Interviewer: The target is a bacterial PIN domain nuclease: MNILLDTHTLIWFLEGSDNLSQIALQLIEDDKNTCHVSIVSIWEIAIKVSLKKMEMKIPFEKLSLLIWENGFQILPIEFSHTLKLISLPFHHNDPFDRLLITQSIVENMYIISKDSSFKLYDVRQLW

The starting binder is a nanobody, numbered sequentially along its chain: DVQLVESGGGLVQPGGSLRLSCAASESISDDDVLAWYRQGPGEQRELVAVITGSGSTAYADSVKGRFTISRDNAKNMVYLLMSNLRPEDTAVYYCNRDGLGPWGQGTQVTVSS

Backbone model:
């Protein structure tokens, strides 16, 4: 199945964090699944690192290689994703989350996220 | 909308077993992810087990090795075999497709010490 990782899920997986749920870990490591990382998550990380609001154990410049080494595919932003955002209910304010939600809906993907705000949307959330 | 009806719950002693069943009102796609969730008293609903269309399974750490999820797409059924039950497994159990509503009424499992 096609899985979209949210920003925290990506970071926790790459850092080997215990914050990652066992269900999330098992699904990400299953080679029958295709894992996607949105460019939106990479953009969010870049912004937070540039503002010194996020510390990472992994240097930002190594993210591309680690994503590739894990067989993750980078999901670009398409116009259809932004078009979907216009009709998306406004349940919370996070613009990165809202765009991830639209991408998961438009691309018919499951999203791996701990974030309880995603439950307010018609997304196929697993954790 | 697909309706999912849970059954098979009940009162059981610690160490006991139960088999939960879930009947879907419509055909279950081979691509659907089917899951069991549970909600204990005063708790949020938590994901317990998943089964993918390919038959791959994943389990919460709290139930791994004790619970087994299975599916029968021809019968539109999902099952949860629960073994070695503990008092902390007491909850309302829900089956679900893709983590989306609407949710059924669930089936109560009570493990009484």
């Amino acid at each position: 199945m096609n899985i979209l990782l949210d920003t925290h899920t990506l970071i926790w997986f790459l850092e080997g964090s215990d914050n990652l749920s066992q269900i999330a870990l098992q699904l990400i490591e299953d080679d029958k699944n295709t894992c996607h990382v949105s460019i939106v998550s990479i953009w969010e990380i870049a912004i937070k690192v540039s503002l010194k609001k996020m510390e990472m154990k992994i240097p930002f410049e190594k993210l591309s290689l680690l994503i590739w080494e894990n067989g993750f595919q980078i999901l670009p932003i398409e116009f259809s994703h932004t078009l979907k955002l216009i009709s998306l209910p406004f349940h919370h304010n996070d613009p990165f989350d809202r765009l991830l939600i639209t991408q998961s809906i438009v691309e018919n993907m499951y999203i791996i996220s701990k974030d309880s705000s995603f439950k307010l949307y018609d997304v196929r959330q697993l954790w | 909308d697909v309706q999912l009806v849970e059954s098979g719950g009940g009162l059981v002693q610690p160490g006991g077993s139960l088999r939960l069943s879930c009947a879907a009102s419509e055909s279950i796609s081979d691509d659907d992810v089917l899951a069991w969730y549970r909600q204990g008293p005063g708790e949020q609903r938590e994901l317990v087990a998943v089964i993918t269309g390919s038959g791959s399974t994943a389990y919460a750490d709290s139930v791994k090795g004790r619970f087994t999820i299975s599916r029968d797409n021809a019968k539109n059924m999902v099952y949860l075999l629960m073994s070695n039950l503990r008092p902390e497994d007491t909850a309302v159990y829900y089956c679900n497709r893709d983590g989306l509503g609407p949710w059924g009424q669930g089936t109560q499992v009570t493990v009484s010490s």

Designer: All structures and binding outcomes here are computed, and none is measured.

Interviewer: The first round is L100I, in the binder's CDR3 loop, where leucine rests against the target's R124. What happens?

Designer: It ranks about level with the start, so leucine stays. Isoleucine touches V123 as well as R124, but reshaping this hydrophobic side chain brings no predicted gain.

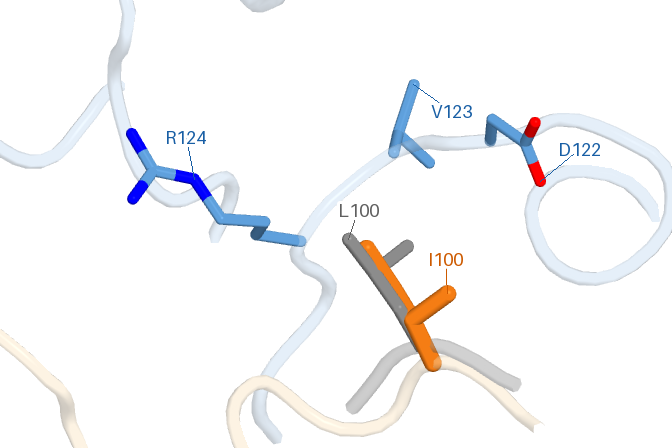
L100I beside the target's D122, V123 and R124, with the old side chain gray, the new one orange and target residues blue. The close-ups each come from a single predicted structure, whose polar contacts are dashed; the description keeps to bonds found in a majority of the models.

Interviewer: Next door is G99A. The glycine only grazes the target's Q125.

Designer: This ranks better and becomes the best design so far. Alanine lies against the target's R124, though binder V33 loses contact with target M1. The added methyl probably fills a little space, and may restrain the loop.

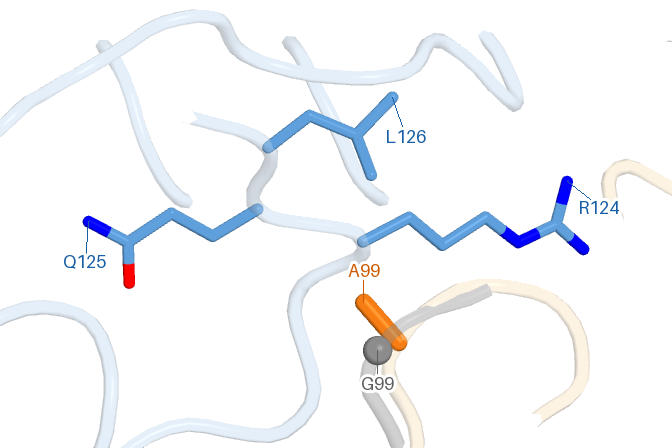
G99A with the target's R124, Q125 and L126.

Interviewer: What about S29T in CDR1, where serine has no consistent contact with the target?

Designer: The score is essentially unchanged, and the swap is dropped. Threonine makes no lasting contact either.

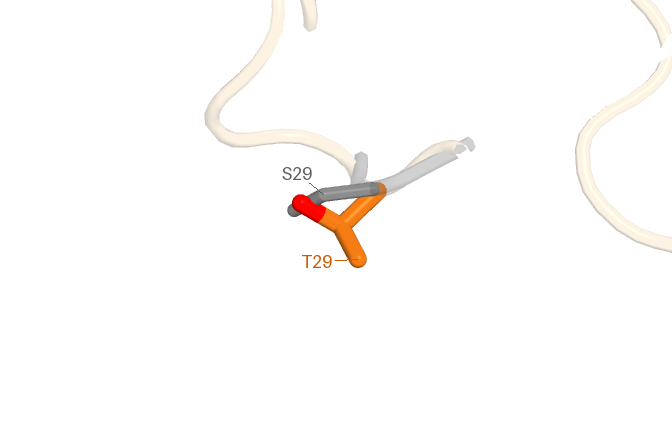
S29T, with no target residue near enough to draw.

Interviewer: And S54T in CDR2? That serine just brushes the target's K32.

Designer: The calculation favors neither, so serine remains. Threonine meets K32 just as lightly, and its extra methyl seems to find little to do.

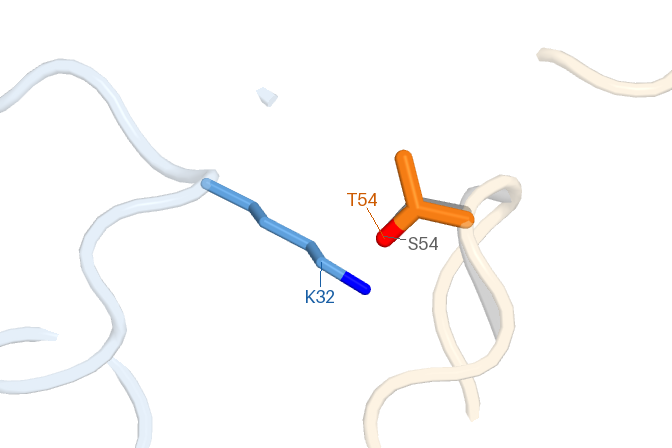
S54T near the target's K32.

Interviewer: Now two CDR3 swaps, D98N and G101P. The aspartate hydrogen-bonds to the target's Y110 and touches both it and R124, while the glycine has no regular partner.

Designer: The pair scores above the best design so far, and both join A99. Asparagine retains only the hydrogen bond to Y110, proline stays off the target, and binder A99 now reaches target L126. Proline may stiffen the loop, or the neutral amide may suit the site; this round can't separate them.

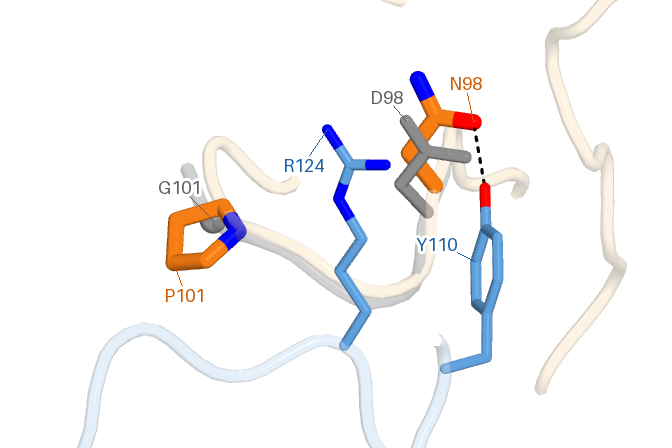
D98N and G101P, with the target's Y110 and R124.

Interviewer: Then V33I with S56L. The CDR1 valine sits against the target's M1 and Y110, and the CDR2 serine hydrogen-bonds to its D30.

Designer: That is far inferior by the score, and neither is kept. Isoleucine holds valine's contacts, but leucine touches D30 without a hydrogen bond. Binder A99 gains Y110, while T52 loses the target's M1 and A58 its L27. Putting a hydrocarbon beside a carboxylate could be costly, though isoleucine's bulk may contribute.

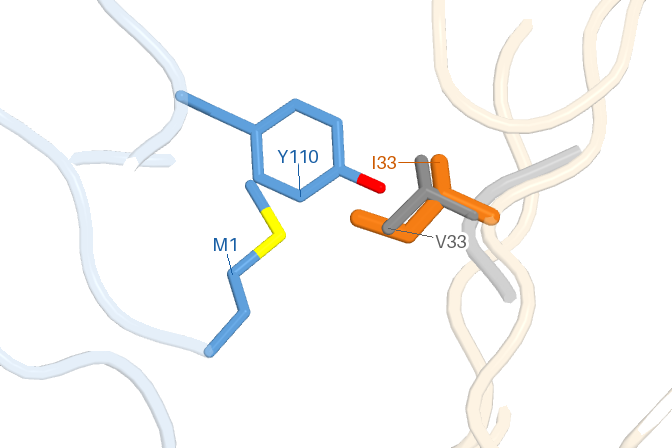
V33I against the target's M1 and Y110.

Interviewer: How does A58W fare? This CDR2 alanine nestles against I23, Q26 and L27 on a target helix.

Designer: It ranks far worse and is discarded. The prediction no longer places the binder reliably. Most likely an indole ring can't fit where the binder lies so close to the helix.

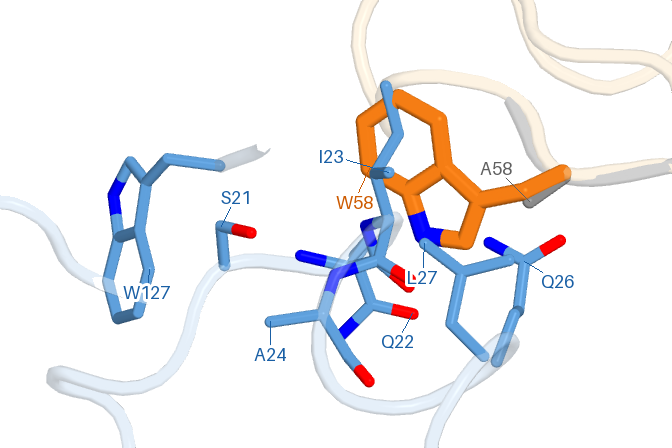
A58W laid onto the earlier design's pose, with target residues including I23, Q26 and L27.

Interviewer: Suppose it's A58S, facing the same helix, together with V50N, where the CDR2 valine skims the target's I23.

Designer: The calculation strongly disfavors that, so both are dropped. The binding arrangement becomes uncertain. Two polar groups would face the hydrophobic I23 and L27, plausibly shedding water without finding new partners, but either swap could be responsible.

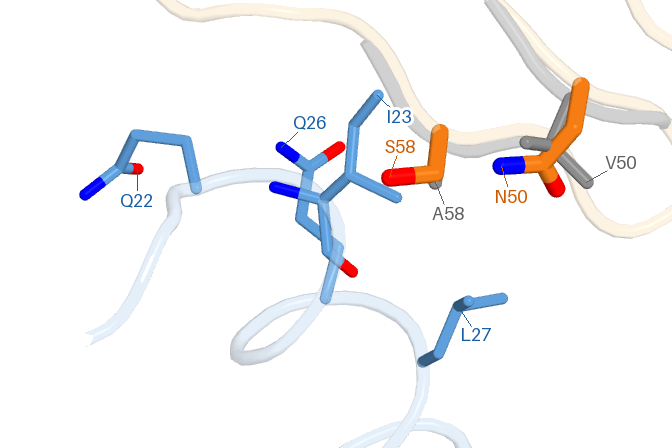
A58S and V50N laid onto the earlier design's pose, by the target's Q22, I23, Q26 and L27.

Interviewer: What does S56N do alone, given serine's hydrogen bond to the target's D30?

Designer: It ties, roughly, with the best design so far, and serine stays. Asparagine preserves the bond and leans on D30, while binder S54 settles against K32 and A99 against Y110. The amide appears to be an adequate substitute for the hydroxyl.

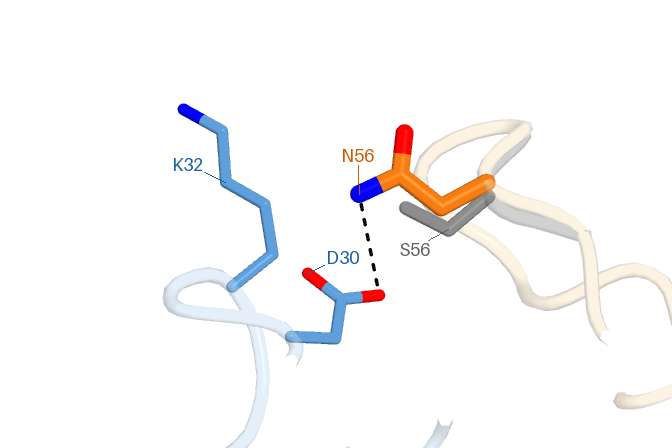
S56N with the target's D30 and K32.

Interviewer: Next is N98P, replacing the asparagine that hydrogen-bonds to the target's Y110.

Designer: It scores far below the best design so far and is set aside. Proline touches L126 but can't supply that bond. Binder A99 loses both R124 and L126, although V33 gains a backbone hydrogen bond to Y110. The missing polar group and a constrained backbone probably unsettle CDR3.

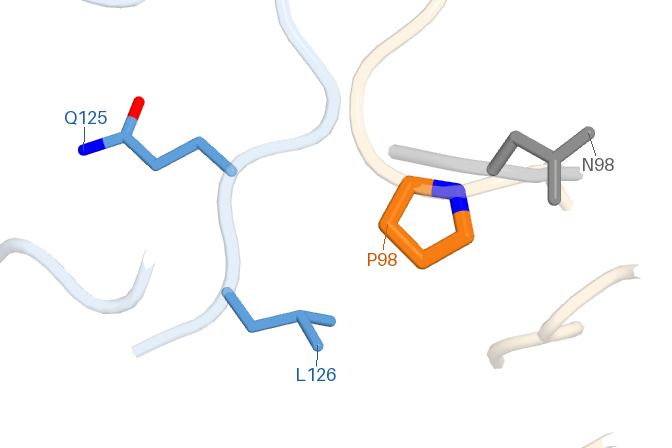
N98P with the old binder laid onto the new pose, near the target's Q125 and L126.

Interviewer: And D31S with A99F? The CDR1 aspartate has only glancing contact with the target's Y110, and the alanine rests on its R124 and L126.

Designer: Together they rank far worse, and neither carries forward. No dependable placement emerges. I suspect crowding by the phenyl ring, though losing the aspartate could also matter.

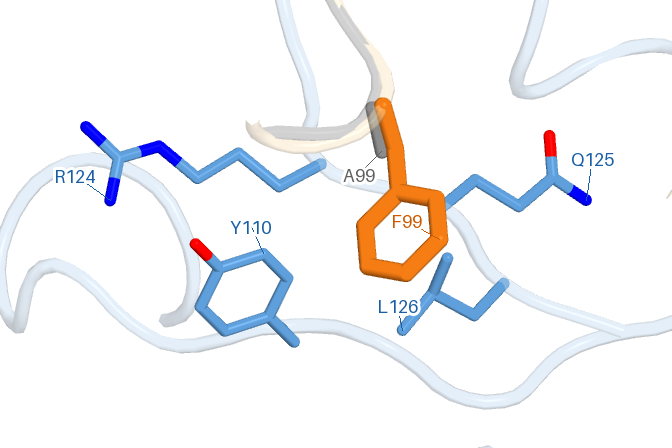
A99F laid onto the earlier design's pose, among the target's Y110, R124, Q125 and L126.

Interviewer: This round combines S54G and N98D. The serine is at the fringe of the target's K32, and the asparagine bonds to its Y110.

Designer: The result is inferior by the score, so both stay as they were. Glycine still grazes K32. Aspartate keeps the hydrogen bond and touches Y110 and R124, but binder A99 loses L126 and T52 loses M1. That hints that asparagine supports the loop's fit better, though glycine might be loosening CDR2.

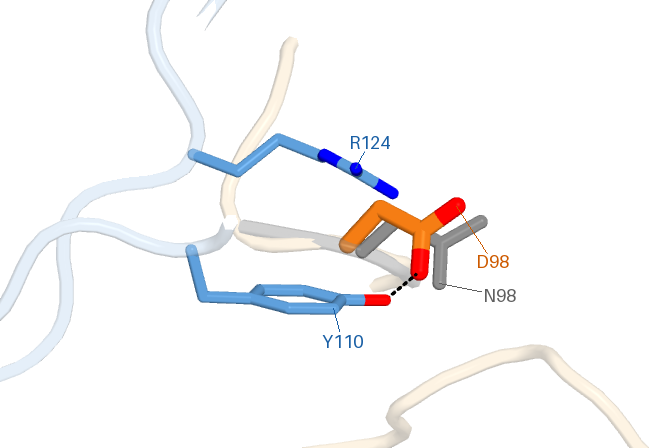
N98D with the target's Y110 and R124.

Interviewer: What about Y59D in CDR2? The tyrosine's backbone hydrogen-bonds to the target's Q26.

Designer: It ranks about the same and isn't adopted. The backbone bond survives, as it needs no particular side chain. Aspartate adds hydrogen bonding to the target's Q22, which binder K64 now also touches. Such bonds may merely replace ones to water.

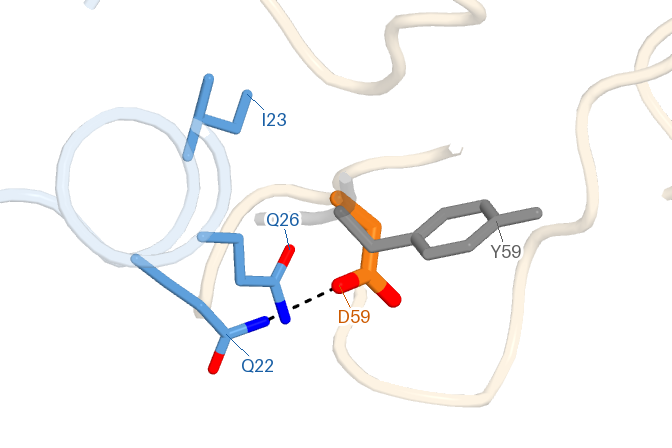
Y59D beside the target's Q22, I23 and Q26.

Interviewer: Now S56Q with A99F. The serine bonds to the target's D30, and the alanine contacts its R124 and L126.

Designer: This pair is heavily disfavored by the calculation and is dropped. Yet glutamine keeps the D30 bond and reaches K32, and phenylalanine spreads across Y110, R124, Q125 and L126. The contacts don't explain the fall. Both A99F designs fare poorly, which casts suspicion on the ring without isolating it.

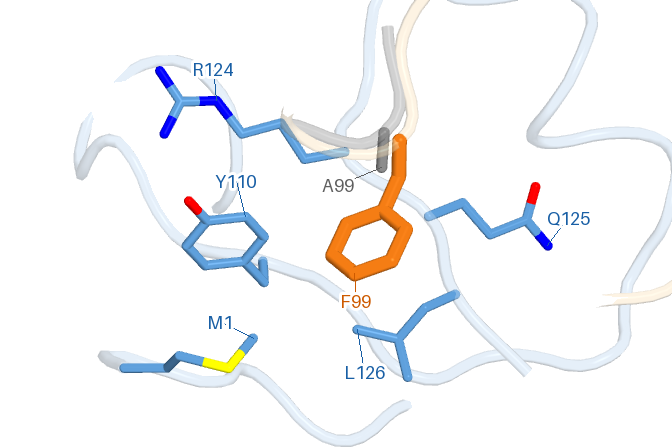
A99F with the target's M1, Y110, R124, Q125 and L126.

Interviewer: Then V50E and S56T, changing the valine that skims the target's I23 and the serine bonded to its D30.

Designer: They score far below the best design so far, which stands. The model can't settle how the proteins meet. Threonine retains a hydroxyl, so a charge near hydrophobic I23 is the likelier problem, though neither swap is seen alone.

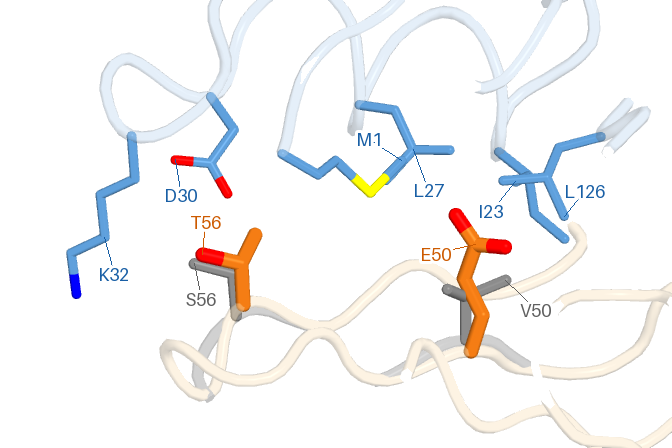
V50E and S56T laid onto the earlier design's pose, with target residues including I23, L27 and D30.

Interviewer: How about A58V and N98E? Alanine faces the target's I23, Q26 and L27, and asparagine bonds to its Y110.

Designer: There is no real difference by the score, so neither is retained. Valine keeps the helix contacts. Glutamate bonds to Y110, touches it and R124, and forms a salt bridge with R124. Both seem tolerated, unless a gain from one hides a loss from the other.

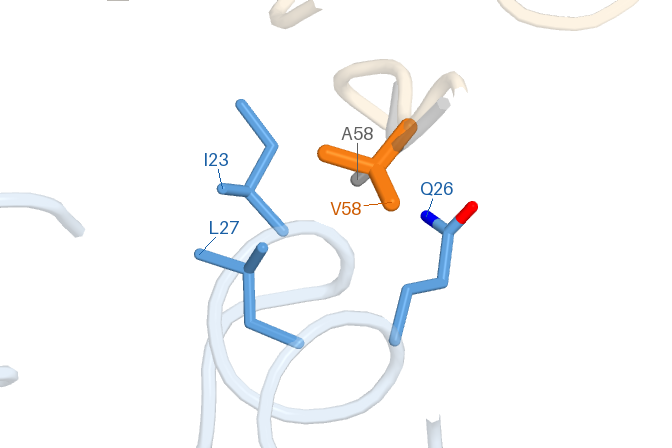
A58V against the target's I23, Q26 and L27.

Interviewer: Next come A99H and L100Y. The alanine touches the target's R124 and L126, and the leucine now lies along its D122, V123 and R124.

Designer: That ranks far worse, and both are dropped. The binder's position is left in doubt. Two neighboring rings may be too bulky for this target loop, but I can't apportion the effect.

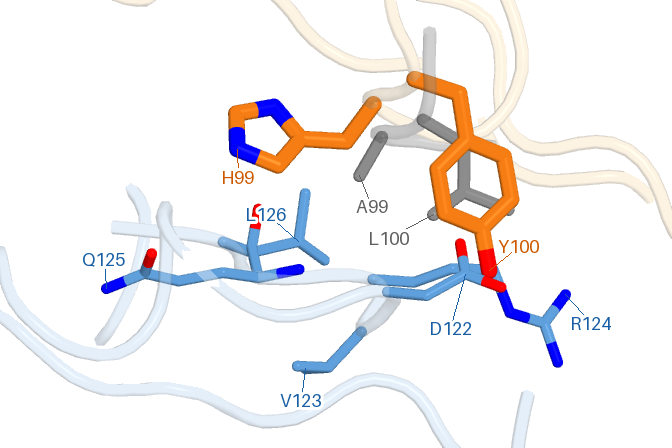
A99H and L100Y by the target's loop from D122 to L126.

Interviewer: And T52P, where the CDR2 threonine rests on the target's M1?

Designer: It scores about even, so threonine stays. Proline also contacts M1, while binder S54 picks up K32 and A99 picks up Y110. Compact contact with methionine seems to matter more here than the hydroxyl.

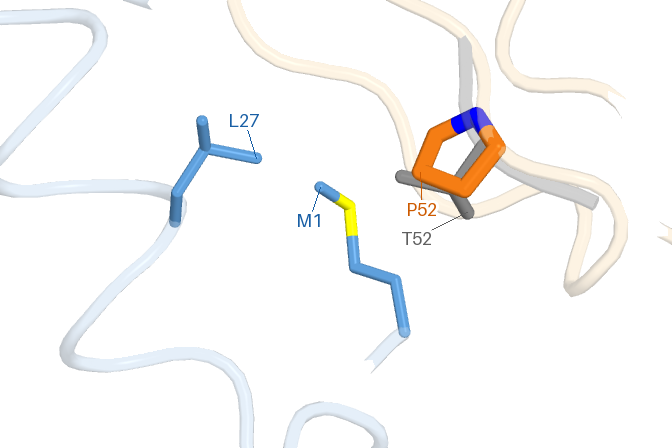
T52P with the target's M1 and L27.

Interviewer: Which design is best overall?

Designer: The one carrying D98N, G99A and G101P, which ranks far better than the start and has a confidently predicted interface: DVQLVESGGGLVQPGGSLRLSCAASESISDDDVLAWYRQGPGEQRELVAVITGSGSTAYADSVKGRFTISRDNAKNMVYLLMSNLRPEDTAVYYCNRNALPPWGQGTQVTVSS

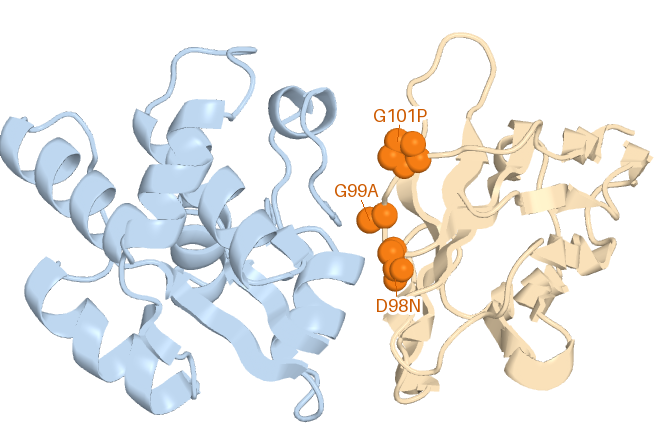
The final complex, target pale blue and binder pale orange, with side chains that differ from the start as orange spheres.

Interviewer: So what does this target want from a binder?

Designer: The predictions favor a close fit with modest side chains. In CDR3, that means a hydrogen-bonding residue at 98 for the target's Y110, alanine at 99 against R124 and L126, and leucine or isoleucine at 100 along V123 and R124. The favored loop combines N98 with P101, though their shares are unresolved.

The target's helix suits a small nonpolar residue at binder position 58, with framework L47 against I23, framework D61 against Q22, and the backbone of 59 bonded to Q26. Binder V33 and T52 cover the target's M1, and serine or asparagine at 56 bonds to its D30.

The predictions argue against tryptophan at 58 and proline at 98. On the weaker evidence of paired swaps, they also disfavor rings at 99, polar or charged residues at 50, and leucine at 56. Extra contacts alone, even a salt bridge, don't ensure better predicted binding.